Side-chain replacements in a minibinder against an EVE domain-containing protein

The target, an EVE domain-containing protein from Pseudomonadota: MNYWLLKSEPDSFSFNDLERALNKRTVWDGVRNYQARNIMRDDMQVGDLVFFYHSSCPIPGIAGICRVTQTDIIDPSSLDPSSKYFDPKSSLEKPRWITIEVEAVEALPKIIPLKEMHQHEALANMVLLNRSRLSVQPVRADEWHYLLNNM

The starting design, a minibinder of 90 residues: MTEEEREERREQRRELRRAIREFVRLFRELLREDPGISEEIILDKKDLLYEARQVEDAEFRDMYIMQLRLAIAKLRRFIREAREARRANQ

Computed backbone of the complex, before any changes:
């Protein structure tokens, strides 16, 4: 089992929006970074646990936990000409953007704020804290456990 | 490489430069309009700019053009929201 973190702007799609979605699931569309795409395409597995992280908002932080429910999905927004995420170089035959589906597991009792995480030495090497421009990123098992038990 | 391919690469580089220029203009405007903007947003935008300026691979240039266009749309939204918030507090 692996642990991950997904970033979402809550004004666009929040953890509460995920909880209210059909079957509490969504396809993680709109990722347009090759490194993030490669993680979803090559490394994520069904059953993996994921922090749902609220970014670009007044209190950025971890809002909830979700689970990977499906992999190897062609990002439907890449094929839709009306989407801001449309990629005219992507097709069903040669897809450029592969993604996953997640299901909400539980909201955290309170958001774990990014600002508070910076004050914990145990998290110093966490990808989230080291200026990674990855909206899809790994979380080490010790970091995952630490966040849930100490924050 | 054919003359058509060379022209396509020249046009791609021009497109990247235009996107960077517009992105920088809007990023500076956002910093003026939203003095409380989070450090997370500032660092994300600085890193995008740094990466886009360093790219040499044509496929990656295409990716950064795409990312910059999305970021430009976001910056316009953030600027609009910052202006609305200031009016609400006057």
């Amino acid at each position: 089992m692996n642990y991950w973190l997904l970033k979402s702007e809550p004004d666009s799609f929040s953890f509460n929006d995920l909880e209210r979605a059909l079957n509490k699931r969504t396809v993680w569309d709109g990722v347009r970074n090759y490194q993030a795409r490669n993680i979803m395409r090559d490394d994520m597995q069904v059953g993996d646990l994921v922090f749902f992280y609220h970014s670009s908002c007044p209190i950025p932080g971890i809002a909830g936990i979700c689970r990977v429910t499906q992999t190897d999905i062609i990002d439907p927004s890449s094929l839709d000409p009306s989407s801001k995420y449309f990629d005219p170089k992507s097709s069903l035959e040669k897809p450029r953007w592969i993604t996953i589906e997640v299901e909400a597991v539980e909201a955290l009792p309170k958001i774990i704020p990014l600002k508070e995480m910076h004050q914990h030495e145990a998290l110093a090497n966490m990808v989230l804290l080291n200026r990674s421009r990855l909206s899809v990123q790994p979380v080490r098992a010790d970091e995952w456990h630490y966040l849930l038990n100490n924050m | 490489m054919t003359e058509e391919e060379r022209e396509e690469r020249r046009e791609q580089r021009r497109e990247l430069r235009r996107a960077i220029r517009e992105f920088v203009r809007l990023f500076r405007e956002l910093l003026r309009e939203d003095p409380g903007i989070s450090e997370e947003i500032i660092l994300d935008k600085k890193d995008l700019l740094y990466e886009a300026r360093q790219v040499e691979d044509a496929e990656f240039r295409d990716m950064y053009i795409m990312q910059l266009r999305l970021a430009i749309a976001k910056l316009r939204r953030f600027i609009r929201e910052a202006r609305e918030a200031r009016r609400a507090n006057q």

The site consisted mostly of target loops, which the binder met with its second and third helices. On the second helix, Glu40 and Ile41 lay against target Ser56, while Asp44, Asp47, Leu48 and Glu51 gathered around target Arg133. On the third, Phe60 and Met63 rested on target Tyr34, Asp62 paired with target Lys89 and Arg96, Met66 and Leu70 met target Trp97 and Tyr85 respectively, and Lys74 and Arg77 formed salt bridges with target Glu9.

Nothing here was measured; every structure and every effect on binding is a prediction. Each design was made from, and compared with, the best one so far, called the template.

L43V with E59W: predicted binding deteriorated sharply versus the template. Binder Leu43, on the second helix, had made no consistent contact with the target, and Glu59, on the third, had only grazed target Tyr34. The variant could not be placed on the target with confidence, and those sparse earlier contacts do not explain so large a loss. Valine is a poorer helix former than leucine, and tryptophan adds bulk while removing a charge, so either replacement could have contributed.

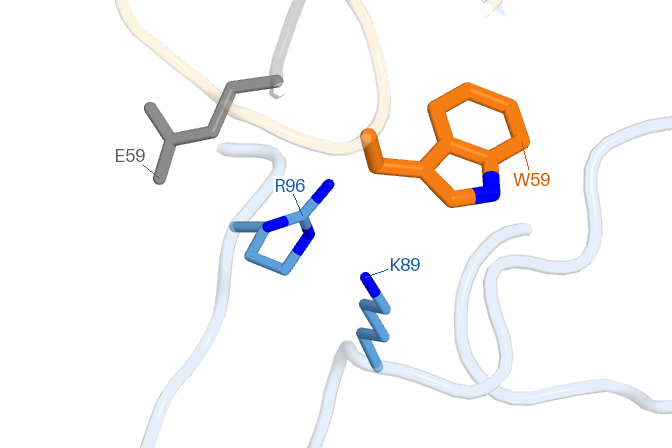
E59W beside target Lys89 and Arg96, with the old side chain in gray, the new one in orange and target residues in blue. In every panel, a dashed line is a polar contact in that particular model; the text follows the consensus of the predictions, so the two can differ.

Against the target, the D47E variant was predicted to perform better than the template. Asp47, on the binder's second helix, had leaned on target Arg133. Glutamate kept that contact and added a hydrogen bond to the neighbouring target Ser132. In this setting, the extra methylene probably made the serine easier to reach while keeping a negative charge near the arginine. This design became the template.

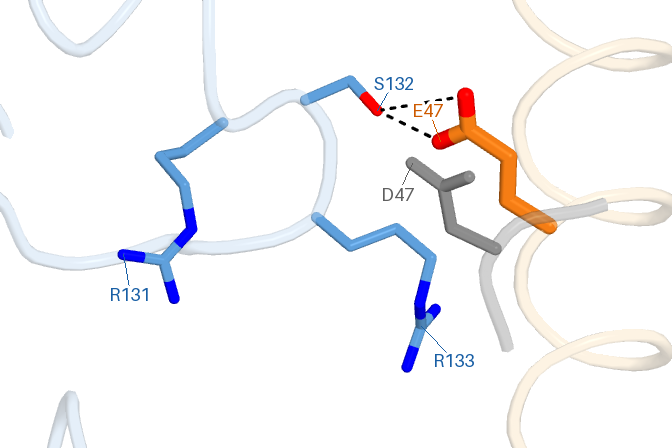
D47E with target Arg131, Ser132 and Arg133.

Following E51L, the computed affinity for the target decreased greatly. Binder Glu51 had both lain against target Arg133 and formed a salt bridge with it, whereas the leucine variant had no reliable binding position. Leucine can offer a nonpolar surface to an arginine but cannot pair with its charge. Because this replacement was made alone, it suggested that the salt bridge was an important anchor for the second helix.

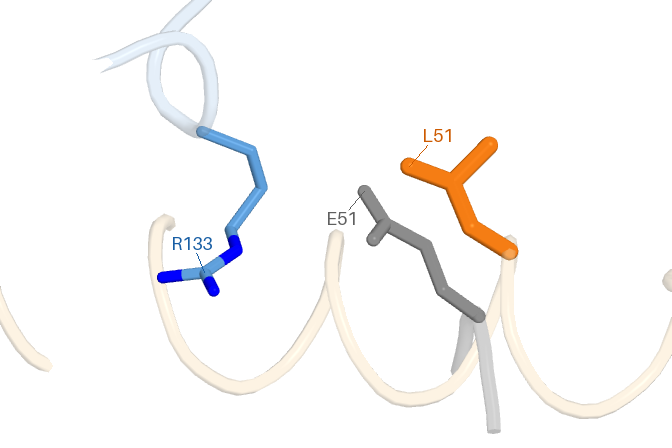
E51L with target Arg133.

Under E47D and L70Q, modelled binding was much worse, and no dependable complex emerged. The first replacement shortened the binder side chain that had reached target Ser132. The second put a polar amide in place of Leu70, which had nestled against target Arg32, Lys84 and Tyr85. An aromatic ring and the hydrocarbon stems of basic residues plausibly suit leucine better than glutamine, although this comparison did not separate the replacements.

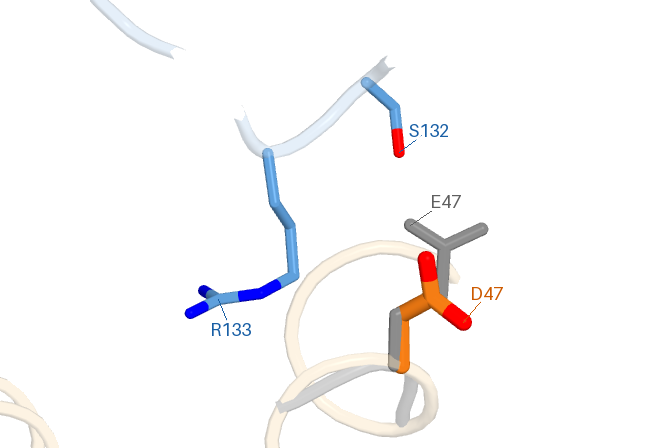
E47D with target Ser132 and Arg133, the variant overlaid on the template's pose.

The pairing of E47D and E59S was predicted to weaken binding severely. In the template, Glu47 had hydrogen-bonded to target Ser132 and Glu59 had rested on target Tyr34. With both shortened, the binder's placement became uncertain. This design differed from the starting one only at position 59, which cast suspicion on the serine: it has neither the reach nor the charge of glutamate.

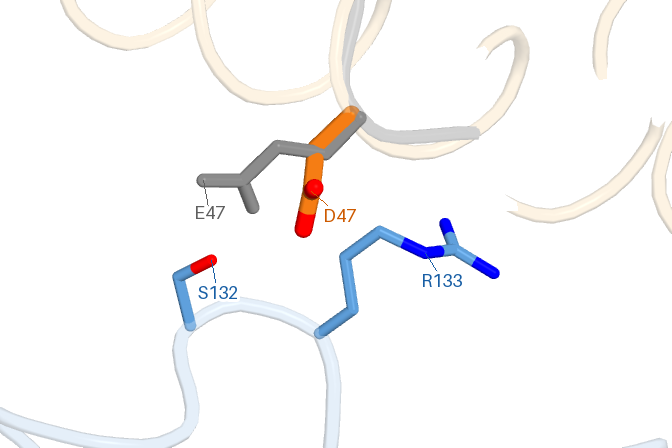
E47D near target Ser132 and Arg133, with the variant superimposed on the template's pose.

E51G with L70D: computed binding fell far below that of the template, leaving no trustworthy contacts to inspect. Glycine removed the binder side chain that had paired with target Arg133, and it also tends to loosen a helix. Aspartate put a short, charged group where Leu70 had covered target Arg32, Lys84 and Tyr85. An acid might look attractive beside arginine and lysine, but any such attraction was apparently too small to offset the combined losses.

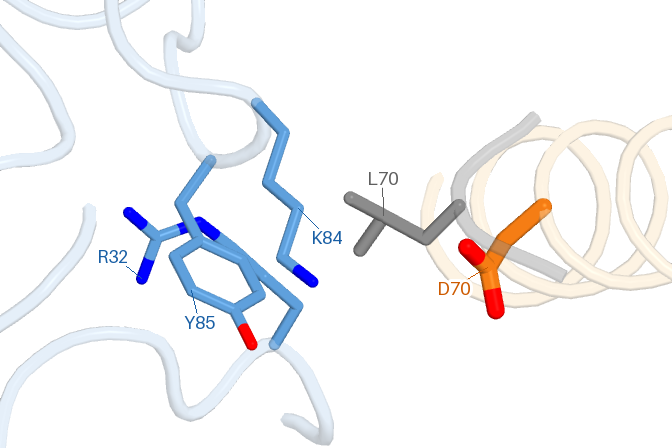
L70D among target Arg32, Lys84 and Tyr85.

The variant carrying G36D and L70E was expected to perform far worse than the template. Gly36 sat in a binder loop without any lasting target contact, while Leu70 lay in the interface against target Tyr85 and its neighbours. No convincing bound arrangement was found. Partly burying a charge at position 70 was a likely cost, though losing glycine's flexibility could also have strained the loop.

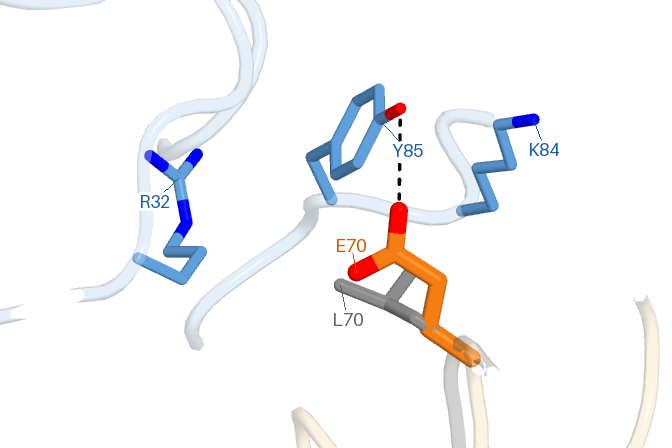
L70E among target Arg32, Lys84 and Tyr85.

Predicted affinity following E51V and E59N, with the template as reference, dropped steeply. Valine could not reproduce the salt bridge from binder Glu51 to target Arg133, and asparagine was shorter than the glutamate that had touched target Tyr34. The variant's position on the target was unresolved. The result agreed with that of E51L in pointing to a need for an acid at position 51, but the share due to asparagine remained unknown.

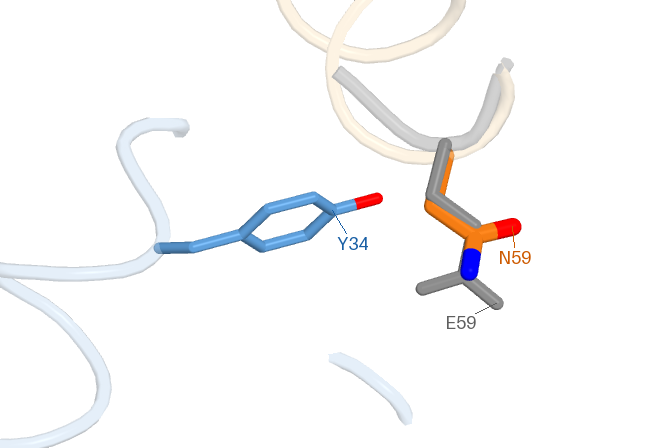
E59N beside target Tyr34, the variant overlaid on the template's pose.

Under E59R alone, predicted binding was worse. Binder Glu59 had lain against target Tyr34, whereas Arg59 met that residue through a backbone hydrogen bond, which does not call for any particular side chain. The charge reversal may have been the cost, since this end of the third helix faced target Lys89 and Arg96, both positive. The template kept its glutamate.

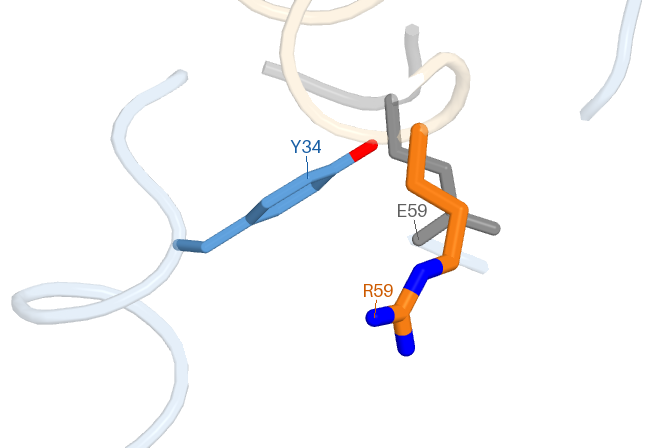
E59R beside target Tyr34.

Together, I41K and L70F were predicted to weaken binding greatly. Binder Ile41 had pressed against target Ser56, and Leu70 against target Arg32, Lys84 and Tyr85; the new side chains could not be located reliably on the target. Phenylalanine preserved the nonpolar character of position 70, but its rigid ring may have fitted poorly. The charge introduced at position 41 was an equally possible cause.

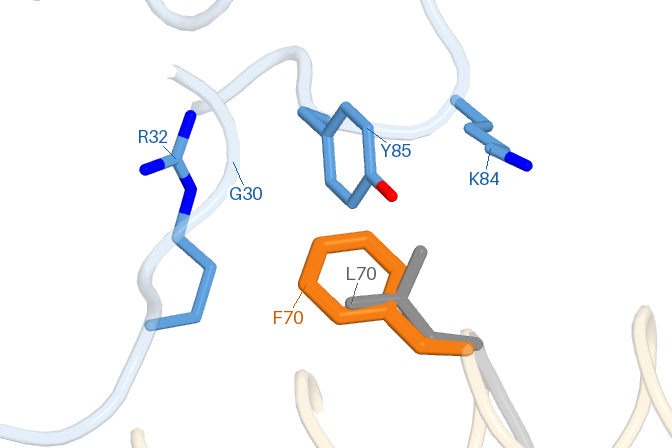
L70F with target Gly30, Arg32, Lys84 and Tyr85, the variant superimposed on the template's pose.

I41N with M66K: modelled binding deteriorated heavily versus the template, with no well-defined complex. Both replacements made a nonpolar contact residue polar. Binder Ile41 had touched target Ser56, and Met66 had stretched across target Asp87 and Trp97. Lysine could in principle pair with that aspartate, but stripping water from its charge is costly. That penalty, the loss of isoleucine, or both may have been responsible.

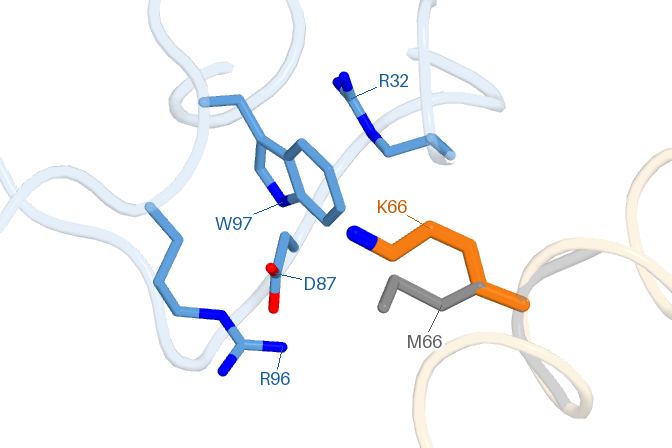
M66K with target Arg32, Asp87, Arg96 and Trp97, the variant overlaid on the template's pose.

Against the target, the design with I41H and E51K performed far worse than the template in the predictions. Histidine brought a polar ring to the binder position facing target Ser56, and lysine reversed the charge that had paired with target Arg133. The complex was too uncertain to show new contacts. Repulsion from the arginine was a reasonable inference, consistent with the other losses of Glu51, although histidine may have added to the effect.

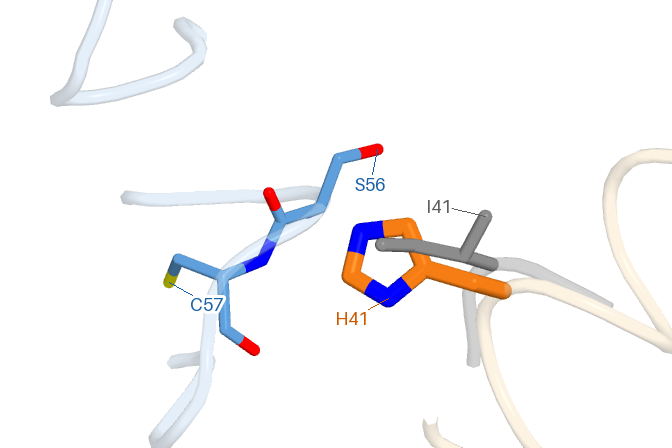
I41H beside target Ser56 and Cys57, the variant superimposed on the template's pose.

Following A73E and E81R, the computed affinity increased. Neither Ala73 nor Glu81, both on the binder's third helix, had held a steady contact with the target. Arg81 now formed a salt bridge with target Asp11, and Glu73 brushed target Lys84, while a salt bridge between binder Asp44 and target Arg133 was lost. Extending the interface with complementary charges probably outweighed that loss, though neither replacement was tested alone. Both were carried forward, with Glu47, in the new template.

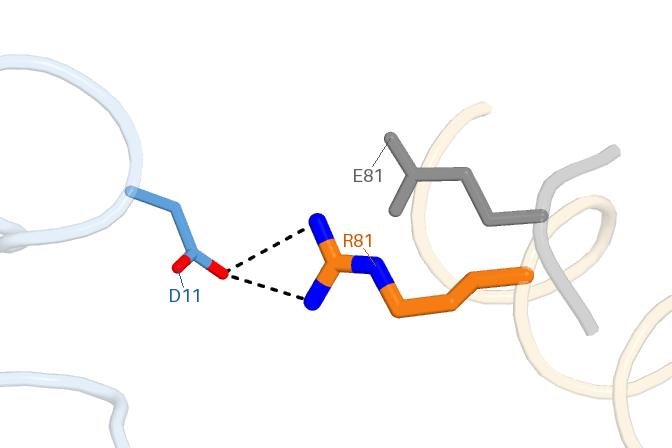
E81R with target Asp11.

Under E47D and K74Q, predicted binding was better. Binder Lys74 had lain against target Glu9 in a salt bridge, and Gln74 made a hydrogen bond to it instead. Asp47 this time kept both the hydrogen bond to target Ser132 and the contact with Arg133, so glutamate's length was not essential there. Elsewhere, binder Asp44 regained its salt bridge with target Arg133, and binder Glu40 gained contacts with target Ser55 and Leu114. A neutral residue at position 74 may have eased the crowding of positive charge beside binder Arg77 and Arg81, but the gain could be assigned only to the pair. This design became the template.

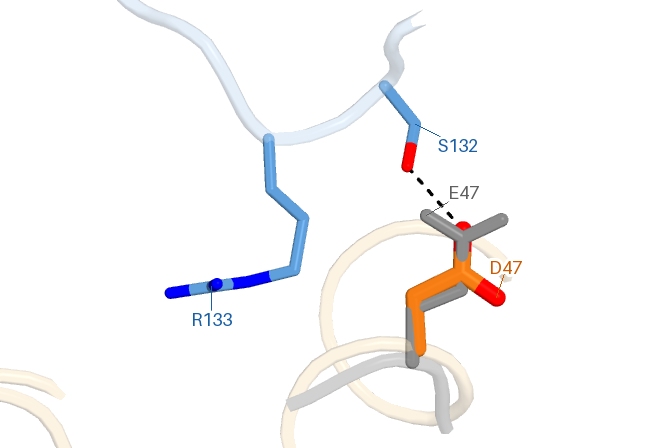
E47D with target Ser132 and Arg133.

The combination of D62Q and M63I was predicted to weaken binding. Binder Asp62 had formed salt bridges with target Lys89 and Arg96, whereas neutral Gln62 only skimmed Lys89. Ile63 kept methionine's contact with target Tyr34 but exchanged Asn33 for Trp97. Binder Met66 lost its own contact with Trp97, Glu59 its backbone hydrogen bond to Tyr34, and Asp44 its salt bridge with target Arg133. The missing charge and the branched side chain could each have unsettled the fit, and neither was kept.

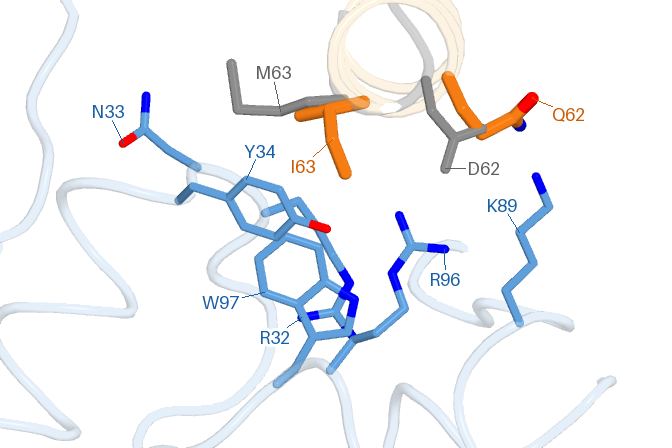
D62Q and M63I with target Arg32, Asn33, Tyr34, Lys89, Arg96 and Trp97.

M63N: computed binding deteriorated versus the template. Binder Met63 had rested on target Asn33 and Tyr34. Asparagine stayed against Tyr34 and hydrogen-bonded to the backbone of target Arg32, a residue that binder Met66 now touched as well. However, binder Gln67 lost its own hydrogen bond to that backbone, and Glu59 lost its backbone hydrogen bond to Tyr34. The new polar contact thus seemed to displace an existing one while giving up some of methionine's packing, and the template stayed as it was.

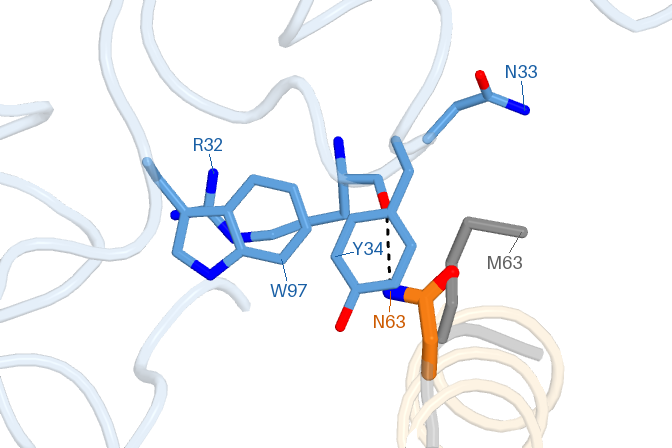
M63N with target Arg32, Asn33, Tyr34 and Trp97.

The best design overall carried A73E, K74Q and E81R, with position 47 back at its original aspartate: MTEEEREERREQRRELRRAIREFVRLFRELLREDPGISEEIILDKKDLLYEARQVEDAEFRDMYIMQLRLAIEQLRRFIRRAREARRANQ

Its predicted binding was far better than that of the starting design, and its interface was modelled with confidence. In that complex, binder Glu73 formed a full salt bridge with target Lys84, and binder Glu59 hydrogen-bonded to target Tyr34 and paired with target Arg96.

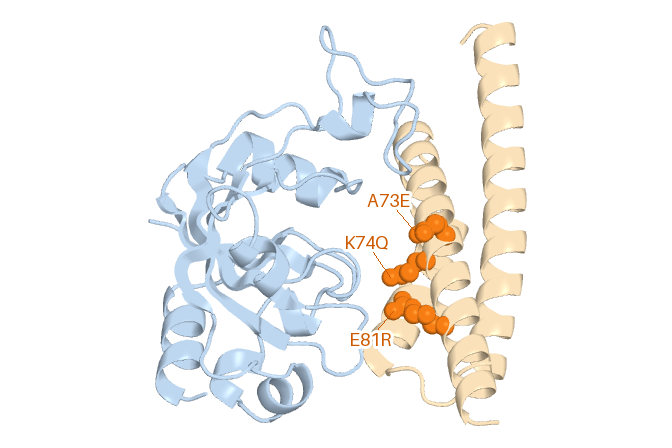
The whole final complex, with the target in pale blue, the binder in pale orange and the side chains that differ from the start as orange spheres.

Overall, the predictions favored a binder that matched the target's charges around a nonpolar centre. On the second helix, that meant acids around target Arg133, above all Glu51, supported by Asp44 and by either acid at position 47 so long as it reached target Ser132. On the third, it meant Glu59 and Asp62 facing the target's Lys89 and Arg96 patch, and, farther along, the combination of Glu73 for target Lys84, Gln74 and Arg77 for target Glu9, and Arg81 for target Asp11.

Between those charged patches, the predictions favored flexible, nonpolar Met63 against target Tyr34, with Gln67 free to bond to the backbone of target Arg32. They also favored keeping binder Ile41, Met66 and Leu70, though these were only ever changed alongside another residue. The changes they argued against were removing or reversing the acids at binder positions 51, 59 and 62, putting polar or charged side chains at 41, 63, 66 or 70, and exchanging Leu70 for an aromatic ring.